The target was a toxin from Aquimarina mytili, or possibly one domain of it, with this sequence: MVGSYKLTDNAREDIDDLFEDGKYKFGHIQAIDYLIGLDELLETLAQSPTIGRYRNEIKQGLLSYPYQAHIVFYRIRDNQVVILRILYGGMDLPRRMK

Its site was mostly helical and mixed hydrophobic side chains with acidic ones. The starting design was a minibinder of 71 residues: MKSFKEIRKIRKELRKYARKINKANKKKEFSKKDKKFLEKTAKRVEKLEKISGNLLLVFIFYQLFEYVKSL

This is the structural model for those sequences.
Amino acid sequence: MVGSYKLTDNAREDIDDLFEDGKYKFGHIQAIDYLIGLDELLETLAQSPTIGRYRNEIKQGLLSYPYQAHIVFYRIRDNQVVILRILYGGMDLPRRMK
Amino acid sequence: MKSFKEIRKIRKELRKYARKINKANKKKEFSKKDKKFLEKTAKRVEKLEKISGNLLLVFIFYQLFEYVKSL
């Protein structure tokens, strides 16, 4: 049993997208810095899963936590944090989360 | 097999090391040995991340390696 976080395929695609966008806008070094901080936050969520905001109005059991310009959407399953999406904070978040 | 607490400690140290490498990258302080070390480190991180089923640290080290290699 691992006390770490798990990424869904959708979350991995979101990370690819935000990394490419970050490289284009701010450069490679800054995009890597962003990912290092993201990994640190995701590990913090894995250790303290309930610090997020419950978003049951979107989907039962959904949690969210802000990370800089993005919002991390996750749930807790079998004592493991499962990262579902990592979306830009200006998006229509309820529609993006089915 | 190491405990999950020890695995988390190792991941934390690798994260700090990735930050150190990225800072050094701004100064163009990397040798050919450093580039090979980065590639080897990415492989070691891959082994560690297999247990968790996530590959974000692997991706981070890979991106560091590819960027430093291009310098």

The binder's first helix faced a target ridge running from I29 through I36 to Q47, while its third helix lay against target I15, F19, I32, L35 and L38. All structures and changes in binding were computed, and none was checked by experiment. Each variant was made from the best design so far, called the template, and compared with it.

The mutation F4Y replaced a first-helix phenylalanine that grazed target V2. Upon this change, the complex was predicted to form more readily, and the variant became the template. The tyrosine held no steady contact with the target, so the contacts did not explain the gain.

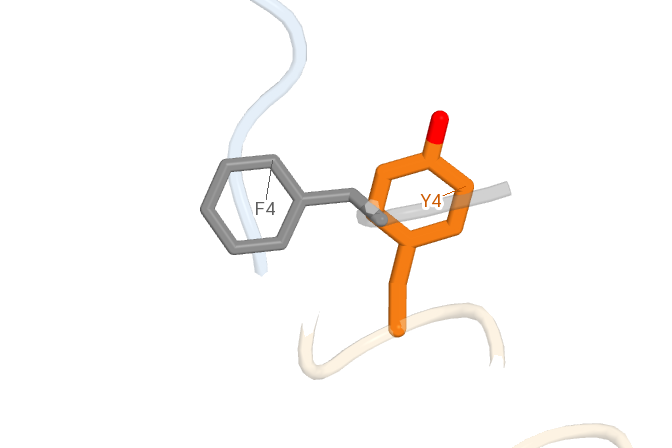
F4Y, with the old binder laid onto the new pose, the old side chain gray and the new one orange; target residues, blue in close-ups, are too distant to appear. Here and below, any dashes link polar atoms that lie close in one sampled model; the text counts only contacts that most of the models share.

L14A shortened a first-helix leucine that brushed target I36. For this variant, predicted binding was far lower. Alanine still brushed that residue, but binder R11 lost its packing there, while binder Q63 gained a hydrogen bond to target H28. The leucine may have supported the interface indirectly.

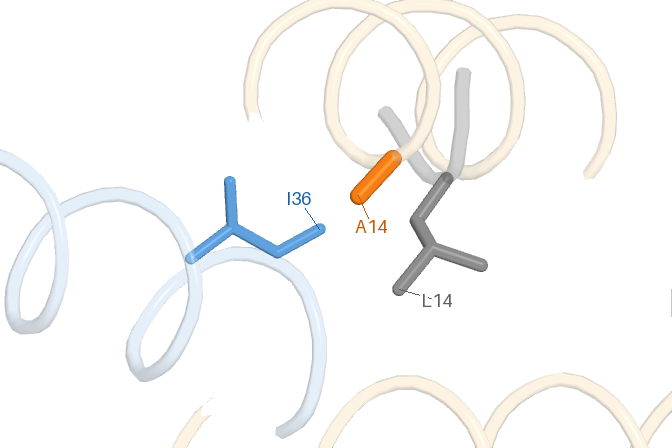
L14A beside target I36.

A18L and L55I altered a first-helix alanine that grazed target I29 and a third-helix leucine that grazed target R12. Here the pair raised predicted binding, and both entered the template. Binder L18 lay against target I29, I32 and D33, and binder I55 against target L7 and R12. Fuller nonpolar packing probably helped, though the two contributions could not be separated.

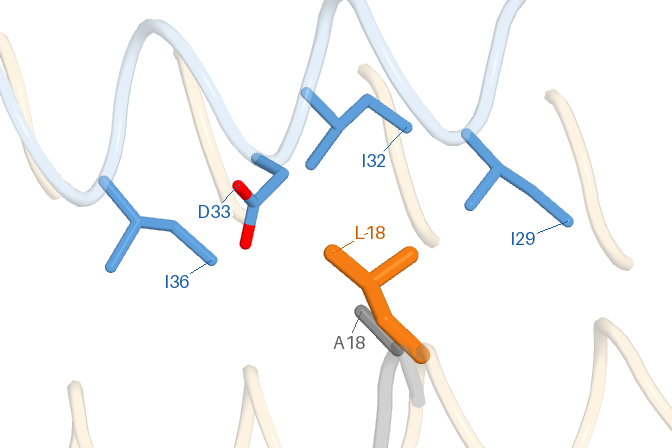
A18L with target I29, I32, D33 and I36.

Y67F removed the hydroxyl from a third-helix ring resting on target H28 and I29. The variant's modelled engagement remained about steady, and the template was kept. Phenylalanine met the same partners, suggesting that the ring supplied the contact.

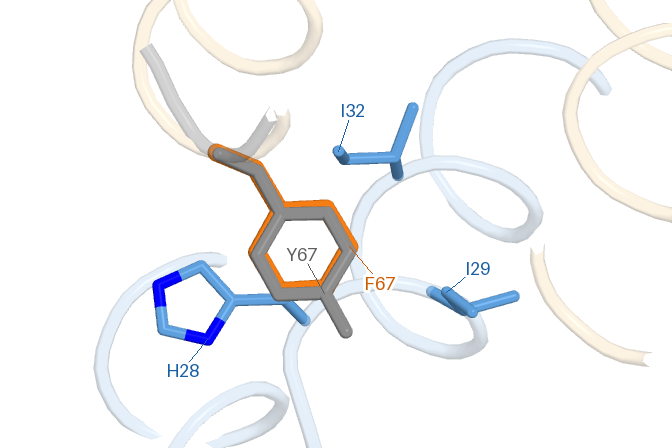
Y67F with target H28, I29 and I32.

R11H, S52F and I60F came together. Binder R11 had lain across target I36, D39 and E40, forming salt bridges with D39 and E43. Binder I60 had covered target L35 and I36, while S52, in the binder's second helix, had no steady partner. With these mutations in place, the binder was expected to bind far worse. No reliable pose emerged, but lost charge pairing and crowding by a larger ring were plausible causes.

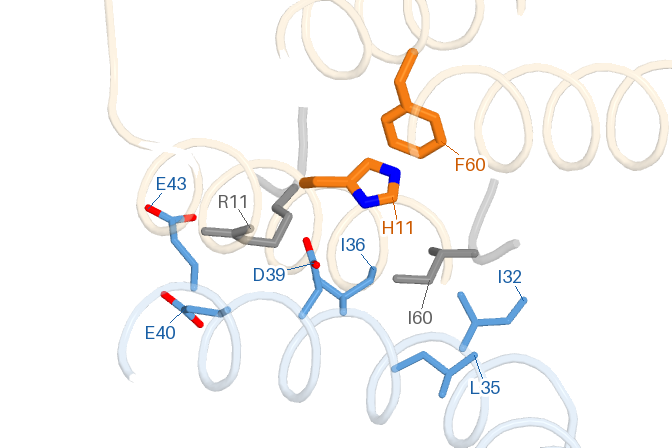
R11H and I60F, laid onto the earlier design's pose, with target I32, L35, I36, D39, E40 and E43.

L14Q put a polar amide in place of the leucine that brushed target I36. Upon this mutation, the complex was predicted to form far less readily. Glutamine packed against that isoleucine, yet binder R8 lost its hold on target E43 and Q47. As with alanine, the loss may have reflected a need for leucine in the binder's own packing.

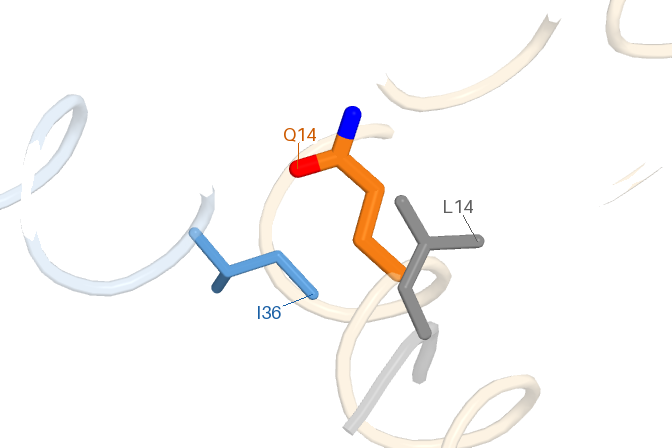
L14Q beside target I36.

L18P, I60V and Q63D changed residues that had touched, respectively, target I29, I32 and D33; L35 and I36; and F19 and I32. For this combination, computed binding was far lower, and the binder could not be placed with confidence. Proline may have disrupted the first helix, although a smaller valine and a charge beside hydrophobic residues could also have contributed.

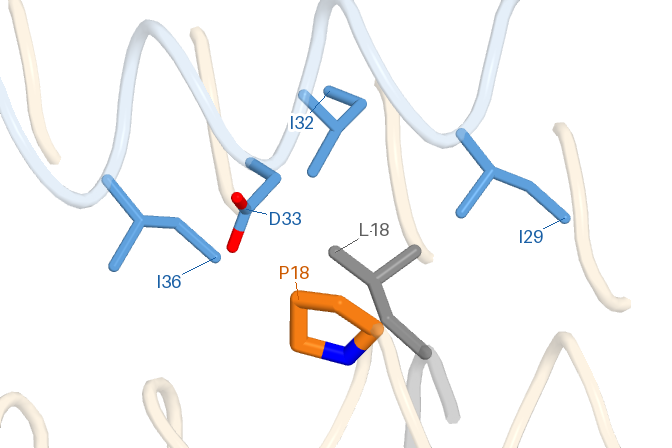
L18P with target I29, I32, D33 and I36.

R15I and L18F changed the leucine over target I29, I32 and D33 and an arginine that formed salt bridges with target D33 and E40 while leaning on I36. Here the mutations sharply lowered predicted binding. Phenylalanine added target I36 to its partners, but isoleucine only skimmed target I36 and E40, and binder R8 lost contacts. The missing salt bridges, the ring's bulk or both may have been responsible.

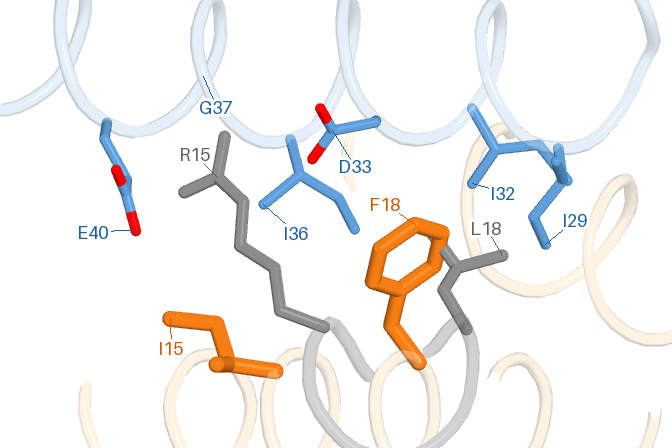
L18F and R15I with target I29, I32, D33, I36, G37 and E40.

I55W enlarged the side chain seated on target L7 and R12. The variant's modelled engagement faded greatly. Tryptophan also reached target I15, but binder R8 lost its hydrogen bond to target Q47, and binder Q63 came away from target I32. The large ring probably shifted how the binder sat.

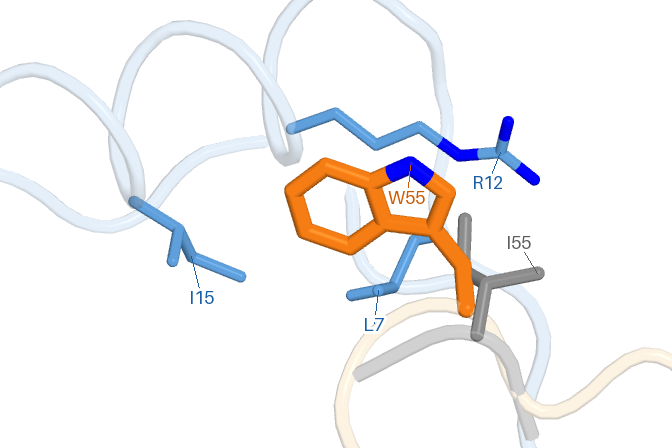
I55W with target L7, R12 and I15.

R8Q, L14F and L57Y were combined. Binder R8 had formed a salt bridge with target E43 and a hydrogen bond with Q47, while the leucines had lightly touched target I36 and D39, respectively. With all three in place, the binder was expected to bind far worse. Binder Q8 and F14 had no steady partners, and the tyrosine only grazed target D39. Losing the arginine was a likely cost, though it was not isolated.

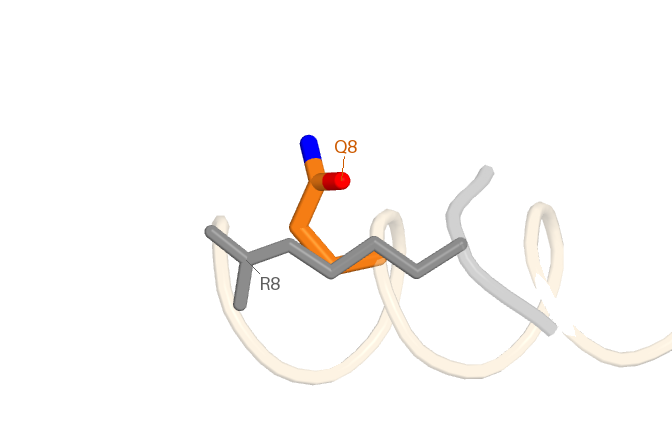
R8Q, with the old binder laid onto the new pose and no target residue near enough to draw.

I21V and S52E replaced a first-helix isoleucine resting on target I29 and a serine without steady contact. Upon these changes, the complex was predicted to form far less readily. Valine merely skimmed target I29, glutamate brushed target S4, and binder R8 parted from target E43 and Q47. Thinner packing or added negative charge near an acidic site may have unsettled the fit.

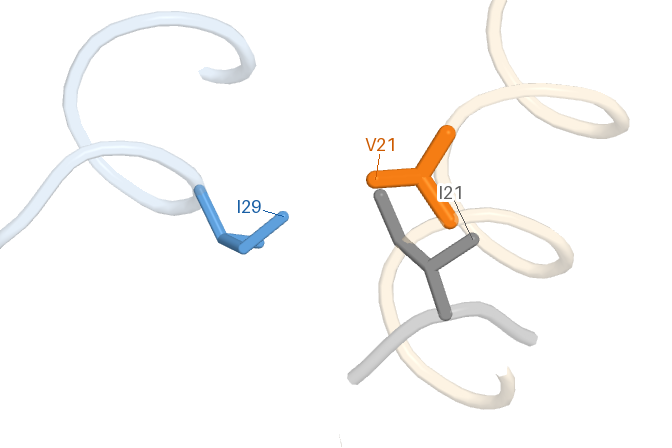
I21V beside target I29.

N22D, K28F and Y67F altered a first-helix asparagine on target I29, a loop lysine with no steady partner, and the tyrosine on target H28 and I29. For this variant, predicted binding was higher, and all three mutations joined the template. Binder D22 stayed on target I29, binder F28 found no steady partner, and binder F67 added target I32. Since Y67F alone had changed little, the gain probably involved the other mutations, in a way the contacts did not reveal.

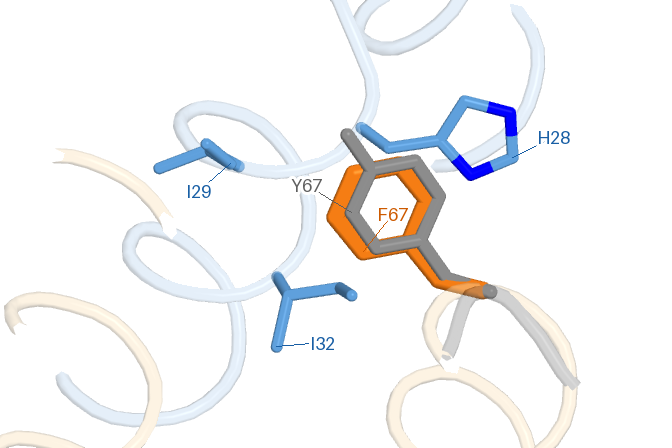
Y67F with target H28, I29 and I32.

Y4F, Y62F and F67Y exchanged aromatic residues. Binder Y4 had grazed target E43 and Q47, binder Y62 in the third helix had no steady contact, and binder F67 had covered target H28, I29 and I32. Here the exchanges kept predicted binding about steady, and none was retained. Binder F4 settled against target G3 and E43, binder F62 remained unengaged, and binder Y67 gave up target I32. The hydroxyls seemed to matter little in this setting, unless their effects cancelled.

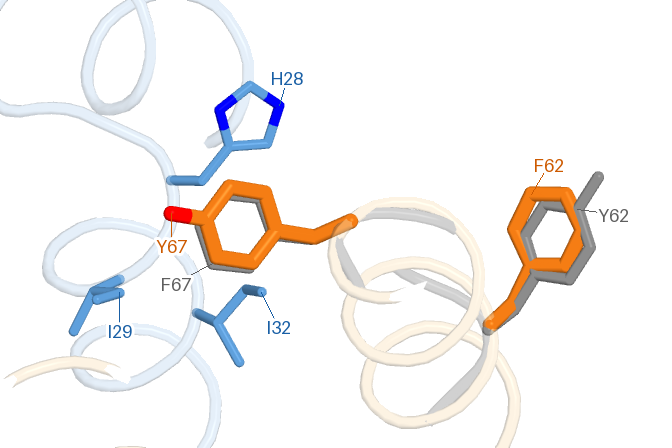
F67Y and Y62F with target H28, I29 and I32.

Y4L and K9Q replaced the tyrosine grazing target E43 and Q47 and a first-helix lysine without a steady partner. The variant's modelled engagement remained much the same, and the template stood. Leucine rested on target E43 and glutamine made no lasting contact, suggesting that both positions were peripheral.

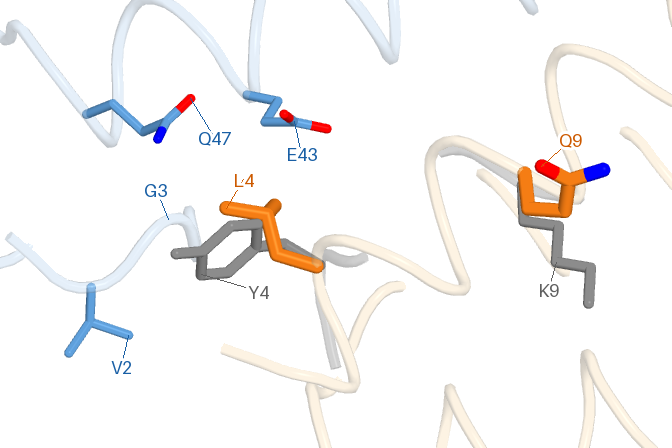
Y4L and K9Q with target V2, G3, E43 and Q47.

R8E and L18F reversed the charge facing target E43 and Q47 and enlarged the leucine on target I29, I32 and D33. With both in place, the binder was expected to bind far worse. The glutamate sat near target E43, where repulsion was likely. The ring again reached target I36, while binder R11 lost packing on target I36, D39 and E40. Both L18F variants also removed an arginine, so the ring's own effect stayed uncertain.

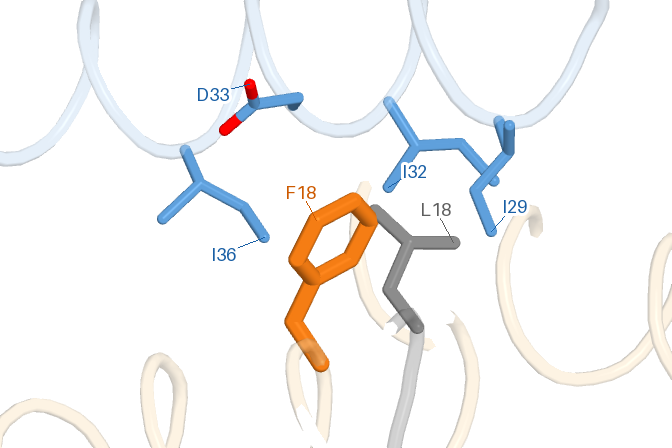
L18F with target I29, I32, D33 and I36.

L18E, I55F and F59Y changed that same leucine, the isoleucine on target L7 and R12, and a third-helix phenylalanine on target I15, F19 and L35. Upon these mutations, the complex was predicted to form far less readily. Binder F55 kept the old partners and binder Y59 gained a hydrogen bond to target D16, but binder E18 lay near target D33, and binder R8 lost its contacts. Repulsion between the acids plausibly outweighed the new bond, perhaps aggravated by the larger side chains.

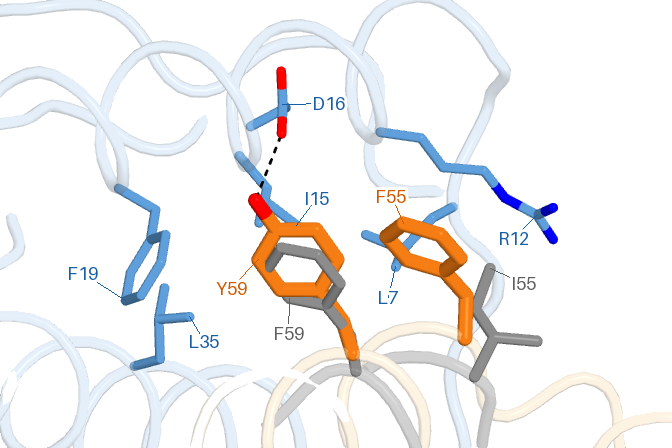
F59Y and I55F with target L7, R12, I15, D16, F19 and L35.

Y4N and R15K replaced the tyrosine near target E43 and Q47 and the arginine spanning target D33, I36 and E40. For this variant, computed binding was about steady, and the template was unchanged. Asparagine skimmed target G3, E43 and Q47, while lysine kept only the salt bridge to target D33. A positive charge there may have been sufficient.

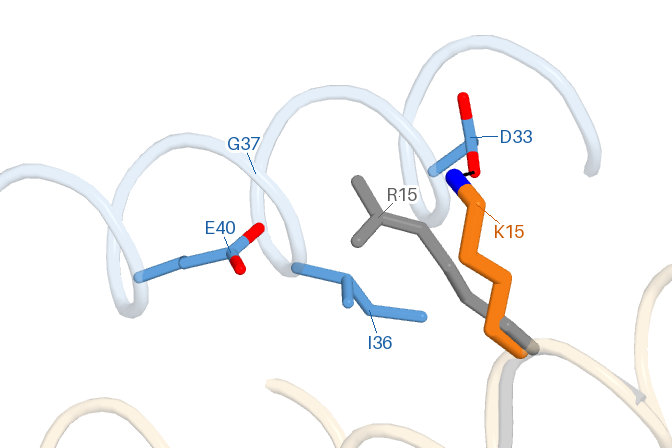
R15K with target D33, I36, G37 and E40.

The best design carried F4Y, A18L, N22D, K28F, L55I and Y67F. Its interface was modelled with confidence, and it was predicted to bind far better than the starting design: MKSYKEIRKIRKELRKYLRKIDKANKKFEFSKKDKKFLEKTAKRVEKLEKISGNILLVFIFYQLFEFVKSL

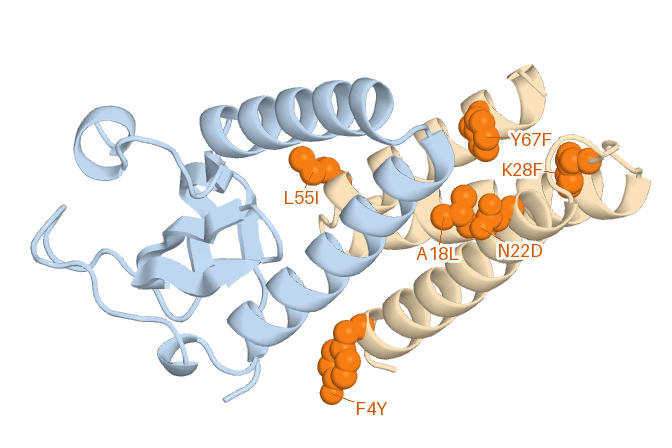
The final complex, with the target pale blue, the binder pale orange and side chains that differ from the start as orange spheres.

The predictions favored a binder that met the target's acidic ridge with positive charge. Binder R8 paired with target E43 and Q47, binder R11 with target D39 and E43, and arginine or lysine at binder position 15 with target D33. Beside these, the predictions favored medium aliphatic side chains: binder L18 over target I29 and I32, binder I55 over target L7 and R12, and binder L14, which mattered despite its slight contact.

Binder L56, F59, I60, Q63 and L64 covered the hydrophobic patch, and binder N54 hydrogen-bonded to target Y5 and D39, although none was varied alone. Binder position 67 accepted phenylalanine or tyrosine, and position 4 tolerated several residues in the final template. The predictions argued against acids facing target D33 or E43, loss of the interface's positive charges, proline within the first helix and bulky rings at binder position 55, though much of that evidence came from combined mutations. Added local contact was repeatedly a poor bargain when the pairing of binder R8 with the target weakened alongside it.